The target was the OCT domain of the GTPase Obg from Corynebacterium melassecola.

Target sequence: VVHRTKGQFQIKPDPEVQGGFIITGEKPERWILQTDFENDEAVGYLADRLSKLGIEDGLRKAGAHVGANVTIGGISFEWEP

Starting nanobody, numbered sequentially along the chain: QVQLVESGGGLVQPGGSLRLSCAASGFSISDYVLTWVRQAPGKGPEWIADIYPSGSIDRDDSTKGRFTISRDNAKNTLYLQMTSLKPEDTALYYCTARKRLSPDSSIRLVYRGPGTQVTVSS

Predicted starting complex, target first:
């Protein structure tokens, strides 16, 4: 399942992980690269930016199950609405 | 560098006890939900227990009377005390740590250790 939001990012099924998704796009990938994951404030800022870009809405519309793997910029996360 | 490392596994006789440790480095476990999971050869992963930042514990009924999960935030370590071990408990035991990116986020960071082998054999 591919979800596309006006050129900002794309969501597609992860061919390597059943039920998982890969998110691509200049902005979300750059934000992941720039984030120091050992810094709580930086991680909170990342979360806010991903939400405002529509990543969470996109995953919901793509039908992500609870616990689904989500890969952005080479980093894996879990979906937990 | 973020890391979870399990230890304390080994070969033990039925009826025996083991204490597994999961030591975290590169982050504080204080805000994470910590989990023990096991996986026997040829089977899918089996959840054992969660311990929350609040100290609340959810446990699988099948091991509830024999396995106790605990955490020591000062030592940055999660534990699993196992007693009355049975051959059926033979598995790779590993820990995970997960935390939402922010309180409102639907996306969580997840770390997983490589596991420690527990073998219960007569």
């Amino acid at each position: 399942v591919v979800h596309r939001t006006k050129g900002q990012f794309q969501i597609k099924p992860d061919p390597e992980v059943q039920g998982g998704f890969i998110i691509t796009g200049e902005k979300p990938e750059r934000w992941i690269l720039q984030t120091d994951f050992e810094n709580d404030e930086a991680v909170g800022y990342l979360a806010d930016r991903l939400s405002k870009l529509g990543i969470e809405d996109g995953l919901r519309k793509a039908g992500a199950h609870v616990g689904a793997n989500v890969t952005i910029g080479g980093i894996s996360f879990e979906w937990e609405p | 560098q973020v890391q979870l490392v399990e230890s304390g596994g080994g070969l033990v006789q039925p009826g025996g006890s083991l204490r597994l440790s999961c030591a975290a480095s590169g982050f504080s476990i204080s805000d994470y939900v910590l989990t023990w999971v096991r996986q026997a050869p040829g089977k899918g992963p089996e959840w054992i227990a969660d311990i929350y930042p609040s100290g609340s514990i959810d446990r699988d009924d099948s091991t509830k009377g024999r396995f106790t999960i605990s955490r020591d935030n000062a030592k940055n370590t999660l534990y699993l005390q196992m007693t009355s071990l049975k051959p059926e408990d033979t598995a790779l035991y590993y820990c995970t740590a997960r935390k939402r990116l922010s309180p409102d986020s639907s996306i969580r960071l997840v770390y997983r250790g490589p596991g420690t082998q527990v073998t219960v054999s007569s």

All structures and effects described here were computed predictions, and none was confirmed by experiment.

## Design 1: R100Y

In the nanobody's CDR3, R100 lay against target E80 and hydrogen-bonded to its backbone. Changing it to tyrosine was predicted to weaken binding greatly, so the starting design remained the running best. The variant could not be placed reliably on the target. A rigid, neutral ring may have been a poor substitute for a flexible, positive side chain beside an acidic residue.

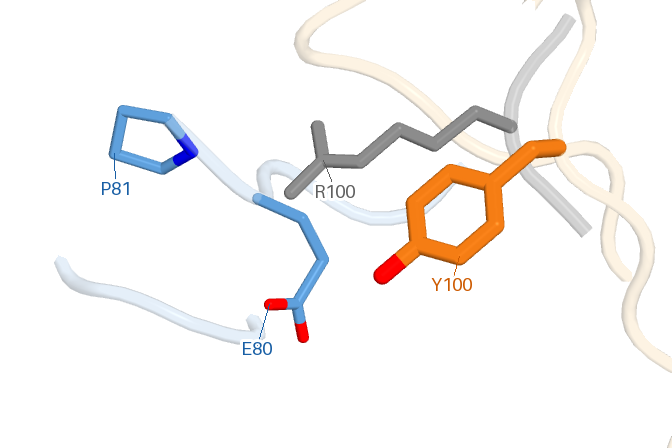
R100Y near target E80 and P81, with the old side chain in gray, the new one in orange and target residues in blue. Here and below, any dashes link polar atoms that lie close in one sampled model; the text goes by what most predictions agree on, which may be fewer bonds.

## Design 2: I107V and R108E

Further along CDR3, I107 rested on target E56, F77 and W79, while R108 paired with the backbone of target E78 and formed salt bridges to E78 and E80. Together, I107V and R108E were predicted to be very harmful and were dropped. No dependable binding mode emerged. Charge repulsion at 108 and reduced hydrophobic packing at 107 were both plausible causes.

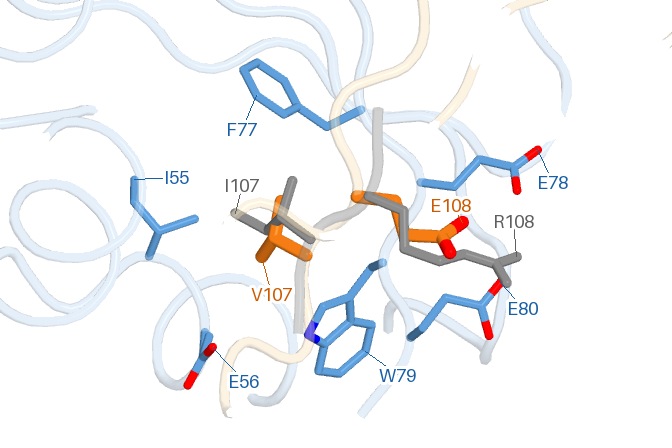
I107V and R108E with target E56, F77, E78, W79 and E80.

## Design 3: R108V and Y111H

R108V removed the arginine that bridged to target E78 and E80, and Y111H replaced a CDR3 tyrosine that grazed target F37. This design was predicted to strengthen binding and became the running best.

V108 kept the backbone hydrogen bond and lay against both glutamates, H111 made no lasting contact, and binder R98 gained a salt bridge to target E80. Valine's preference for extended backbones may have suited pairing with the target strand, although neither change was tested alone.

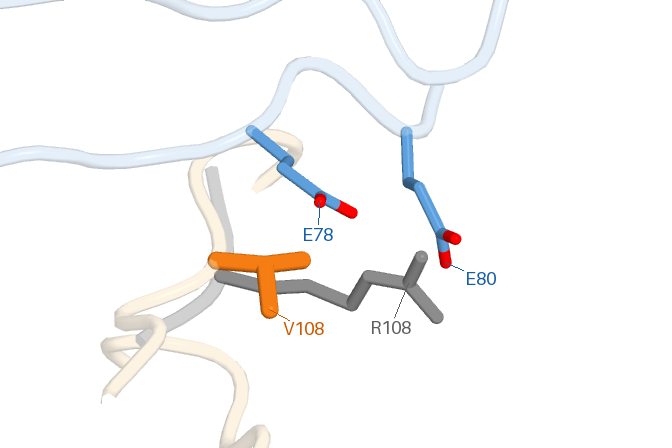
R108V beside target E78 and E80.

## Design 4: F27E and R100Y

F27E altered a CDR1 residue that met target E38 through packing and a backbone hydrogen bond. R100Y removed an arginine whose contacts with target E80 now included a salt bridge. The pair was predicted to weaken binding sharply and was not kept. The nanobody's position was uncertain, as with R100Y alone, so any added cost of putting glutamate near E38 could not be judged.

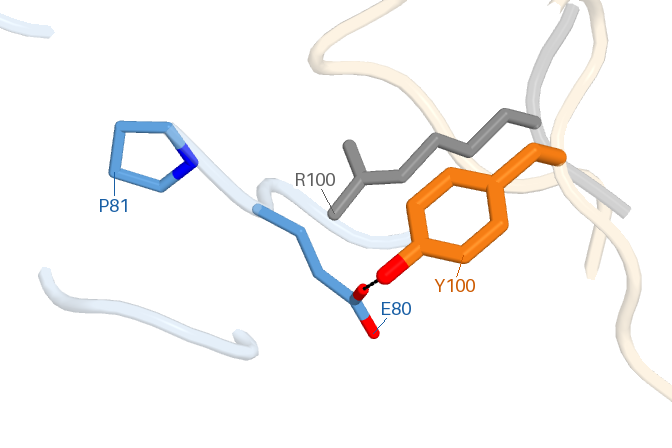
R100Y alongside target E80 and P81.

## Design 5: R98K and H111Y

In CDR3, R98 formed salt bridges to target E78 and E80, while H111 had no stable partner. R98K, with H111Y restoring the tyrosine, was predicted to be helpful, and both joined R108V in the running best.

K98 lay along E78 and kept that salt bridge. Y111 brushed target F37 and E38, and binder Y32 gained a hydrogen bond to E38. The benefit could have come from the lysine's fit, the returning tyrosine or both.

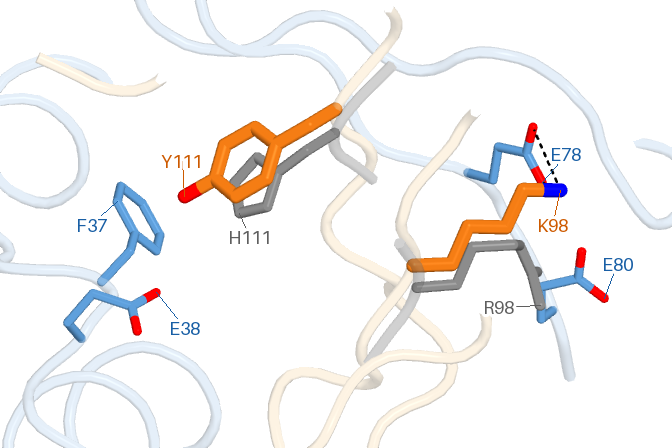
R98K and H111Y with target F37, E38, E78 and E80.

## Design 6: S28A and S105D

S28A changed a CDR1 serine in light contact with target E38, and S105D changed a CDR3 serine hydrogen-bonded to E56 on a target helix. The combination was predicted to be very harmful and was set aside. A28 still skimmed E38, but D105 put a negative charge next to E56, and binder I107 shifted its packing from target E56 to W79. Repulsion in place of a hydrogen bond seemed the likelier cause, though it was not isolated.

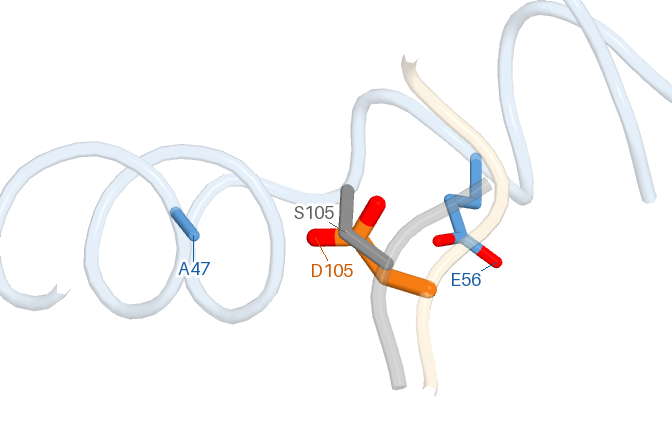
S105D near target A47 and E56.

## Design 7: S102G and L109I

Within CDR3, S102 only grazed target A47, whereas L109 nestled against target F37 and F77. S102G with L109I was predicted to weaken binding, leaving the running best unchanged.

G102 stayed near A47, but I109 reached only F77. Despite some new contacts elsewhere, binder L101 came off target F77, and binder F27 and Y32 lost interactions with target E38. Isoleucine's earlier branch may have fitted the phenylalanines less well, or glycine may have loosened the loop.

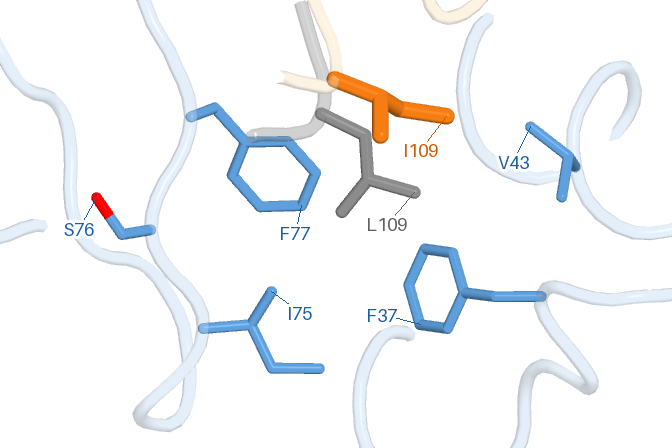
L109I among target F37, V43, I75, S76 and F77.

## Design 8: K98N and L109V

K98N removed the lysine paired with target E78, and L109V shortened the leucine spanning target F37 and F77. These changes were predicted to weaken binding severely and were discarded. The modelled complex was too uncertain for its contacts to be read, but losing both positive charge and hydrophobic reach was a reasonable explanation.

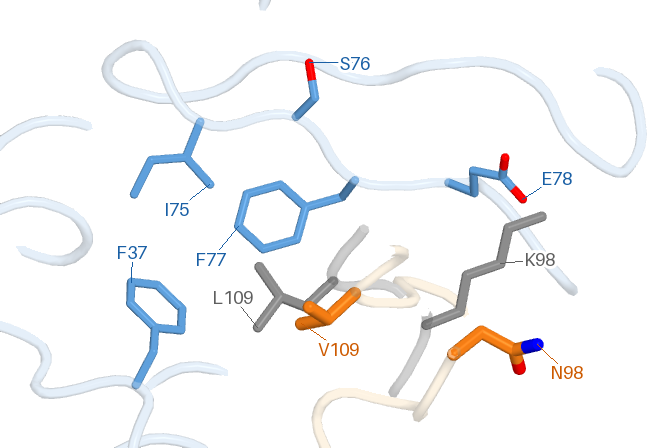
K98N and L109V with target F37, I75, S76, F77 and E78.

## Design 9: D31K

D31 in CDR1 sat close to another negative residue, D40 in a target loop. Reversing the binder's charge with D31K was predicted to strengthen binding, and the change entered the running best. K31 made only glancing contact with target E38 and D40, while binder I107 gained packing against target W79. With no firm new salt bridge, the benefit probably came from relieving repulsion.

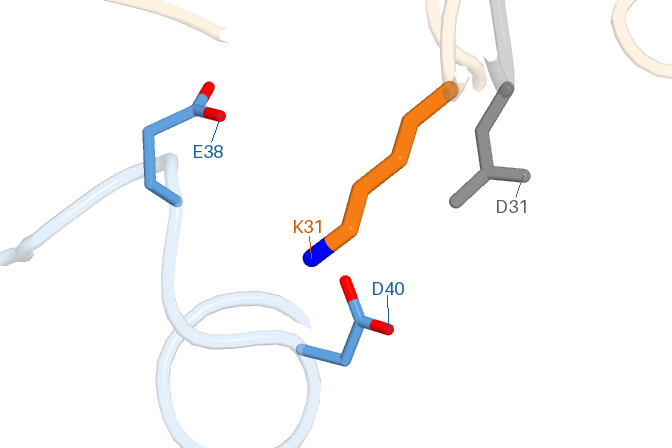
D31K beside target E38 and D40.

## Design 10: S106I

S106 in CDR3 used its backbone to hydrogen-bond with target E56 and E80, and it lay against target W79 and P81. S106I was predicted to be harmful, so serine stayed. I106 kept those contacts and added packing on E56, and binder K99 gained a salt bridge to target E38. However, neighbouring I107 lost its hold on E56 and W79, suggesting that the added bulk displaced it.

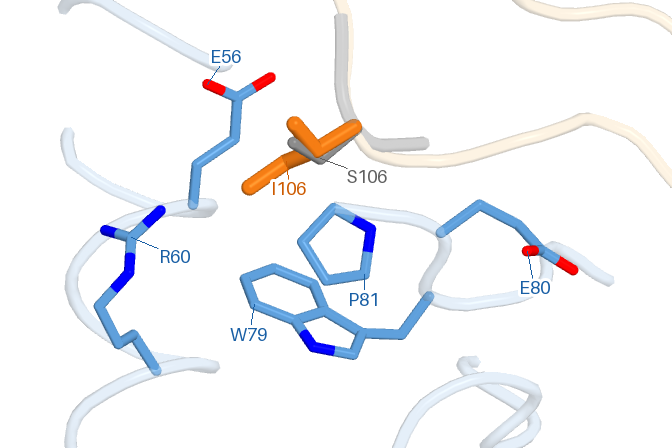
S106I with target E56, R60, W79, E80 and P81.

## Design 11: V108M and L109Y

Binder V108 paired with the backbone of target E78 and touched E80, while binder L109 sat on target F37 and F77. Enlarging both through V108M and L109Y was predicted to be very harmful, and neither was retained.

Those contacts survived, and Y109 added a hydrogen bond to the F37 backbone. Yet binder S28, K99 and V110 lost hydrogen bonds to target E38, F37 and S76, respectively. The larger side chains may have pushed the surrounding backbones out of alignment.

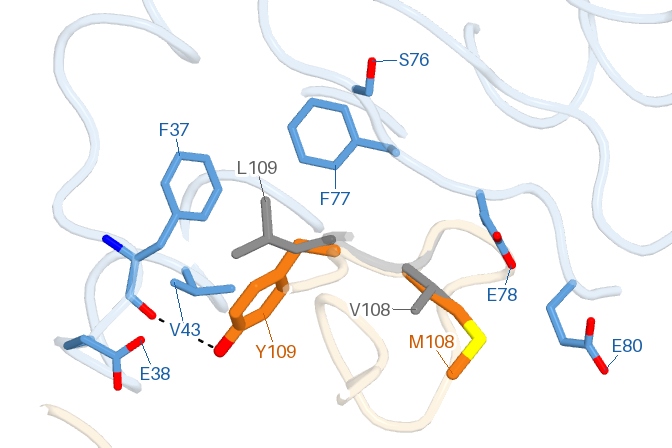
V108M and L109Y near target F37, E38, S76, F77, E78 and E80.

## Design 12: K98N and L109M

K98N again removed the lysine bridging to target E78, this time with L109M at the contact with target F37 and F77. The design was predicted to weaken binding greatly, and the running best stood.

M109 reached both rings, but N98 hardly met E78. The nanobody shifted, losing contacts from its Y32, K99 and I107 to target E38, F37 and E56. The missing salt bridge may have been an anchor, although K98N had only been tried alongside changes at 109.

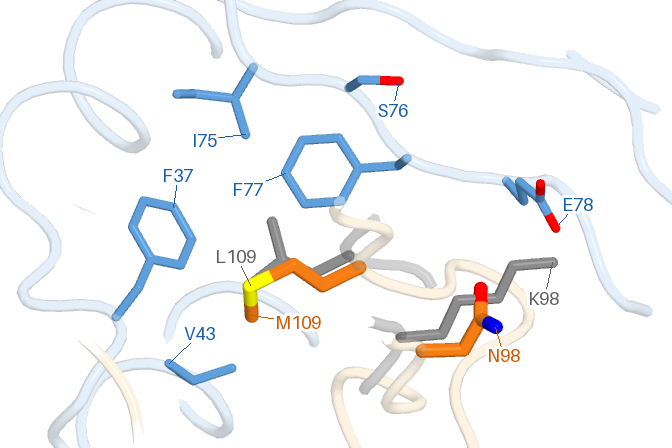
K98N and L109M with target F37, V43, F77 and E78.

## Design 13: V108F

V108F put an aromatic ring in place of the valine that bonded to the backbone of target E78 and leaned on E80. It was predicted to be harmful and was not adopted. F108 preserved both interactions, while binder K98 gained packing on E78 and binder S28 lost its backbone hydrogen bond to target E38. These small differences did not clearly explain the result.

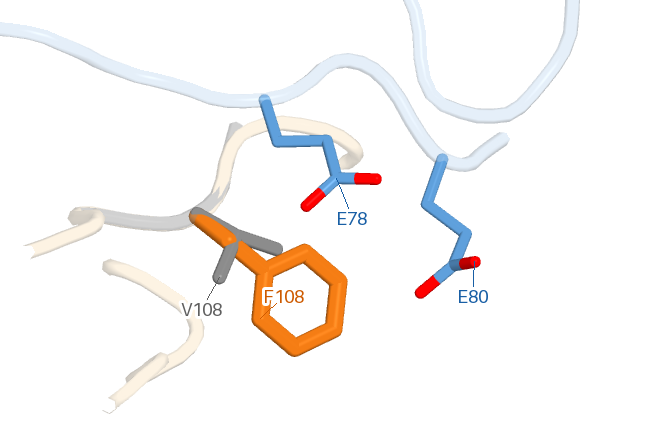
V108F beside target E78 and E80.

## Design 14: L101P and V110T

In CDR3, L101 covered a hydrophobic patch of target V43, A47 and F77. Binder V110 paired with the backbone of target S76 and touched F77 and E78. L101P with V110T was predicted to weaken binding markedly and was dropped.

P101 reached only V43, T110 kept only F77, and hydrogen bonds from binder K99 and S105 disappeared. Proline, being short and restrictive of the backbone, may have uncovered the patch and distorted the loop, though threonine could have contributed.

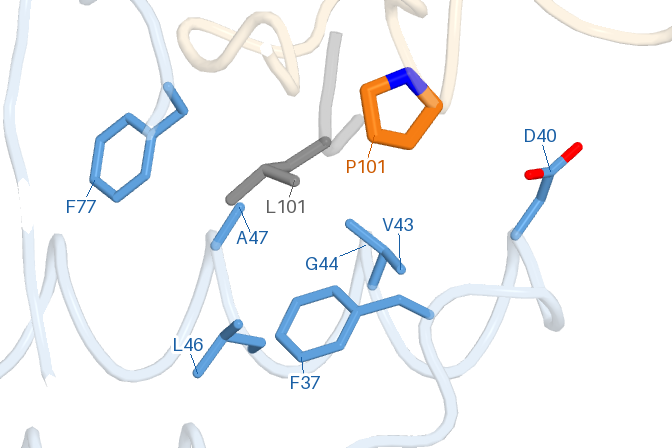
L101P among target F37, V43, G44, L46, A47 and F77.

## Design 15: F27M

The ring of F27 in CDR1 rested against target E38. F27M was predicted to be harmless but offered no clear gain, so the running best kept phenylalanine. M27 made the same contact, suggesting that a sizeable nonpolar side chain sufficed without being aromatic.

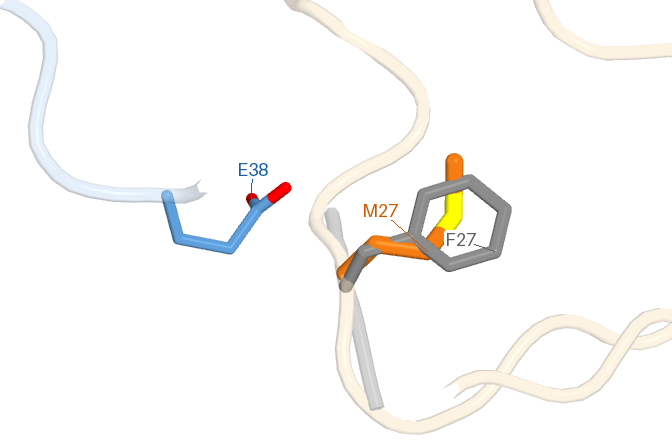
F27M beside target E38.

## Design 16: S106G and V110T

S106G removed the side chain touching target W79 and P81, and V110T introduced a hydroxyl where valine met target F77 and E78. The pair was predicted to leave binding about the same and was not carried forward.

Both positions kept their backbone hydrogen bonds, although G106 lost the serine's packing and T110 lost F77. The backbone probably mattered most at these sites. The tolerance of V110T here also pointed toward L101P as the main problem in design 14.

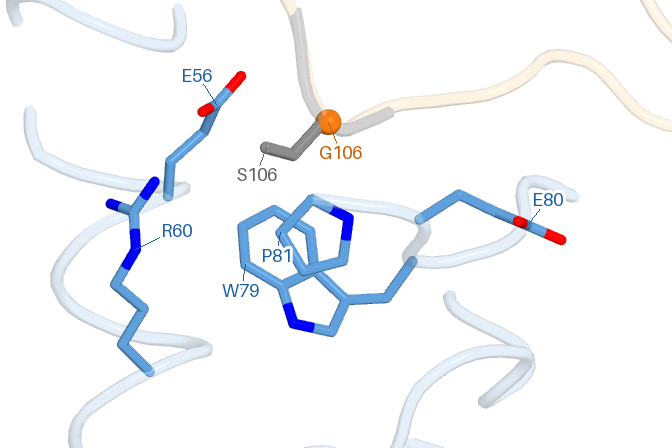
S106G with target E56, R60, W79, E80 and P81.

## Overall best and what the predictions favored

Design 9 was the overall best. Its net changes, D31K, R98K and R108V, were together predicted to strengthen binding greatly over the start, and its interface was modelled with confidence.

Final sequence: QVQLVESGGGLVQPGGSLRLSCAASGFSISKYVLTWVRQAPGKGPEWIADIYPSGSIDRDDSTKGRFTISRDNAKNTLYLQMTSLKPEDTALYYCTAKKRLSPDSSIVLVYRGPGTQVTVSS

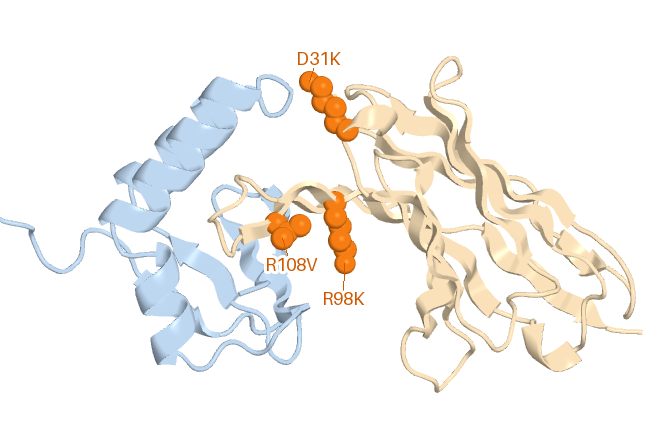
The whole final complex, with the target in pale blue, the binder in pale orange and side chains that differ from the start as orange spheres.

The predictions favored a CDR3 running along the target's last strand, with the backbones of binder positions 106, 108 and 110 bonded to target E80, E78 and S76. Compact side chains suited this stretch: serine or glycine at 106, valine at 108, and valine or threonine at 110. Binder L101, I107 and L109 supplied hydrophobic packing around target F77. Every design replacing one of them fared worse, though always with a second change present.

Around that core, the acidic target favored positive or hydrogen-bonding partners. Binder K98 met target E78, K99 met D40, R100 met E80 and S105 met E56, while framework R112 also bridged to E78. In CDR1, S28, Y32 and either phenylalanine or methionine at 27 engaged target E38, and lysine was preferred to aspartate at 31.

The predictions argued against acidic residues facing target D40, E56 or E78, against giving up the positive charge at binder 98 or 100, and against proline at 101 or extra bulk at 106, 108 and 109. Added local contacts were not expected to help binding when they cost neighbouring packing or backbone hydrogen bonds.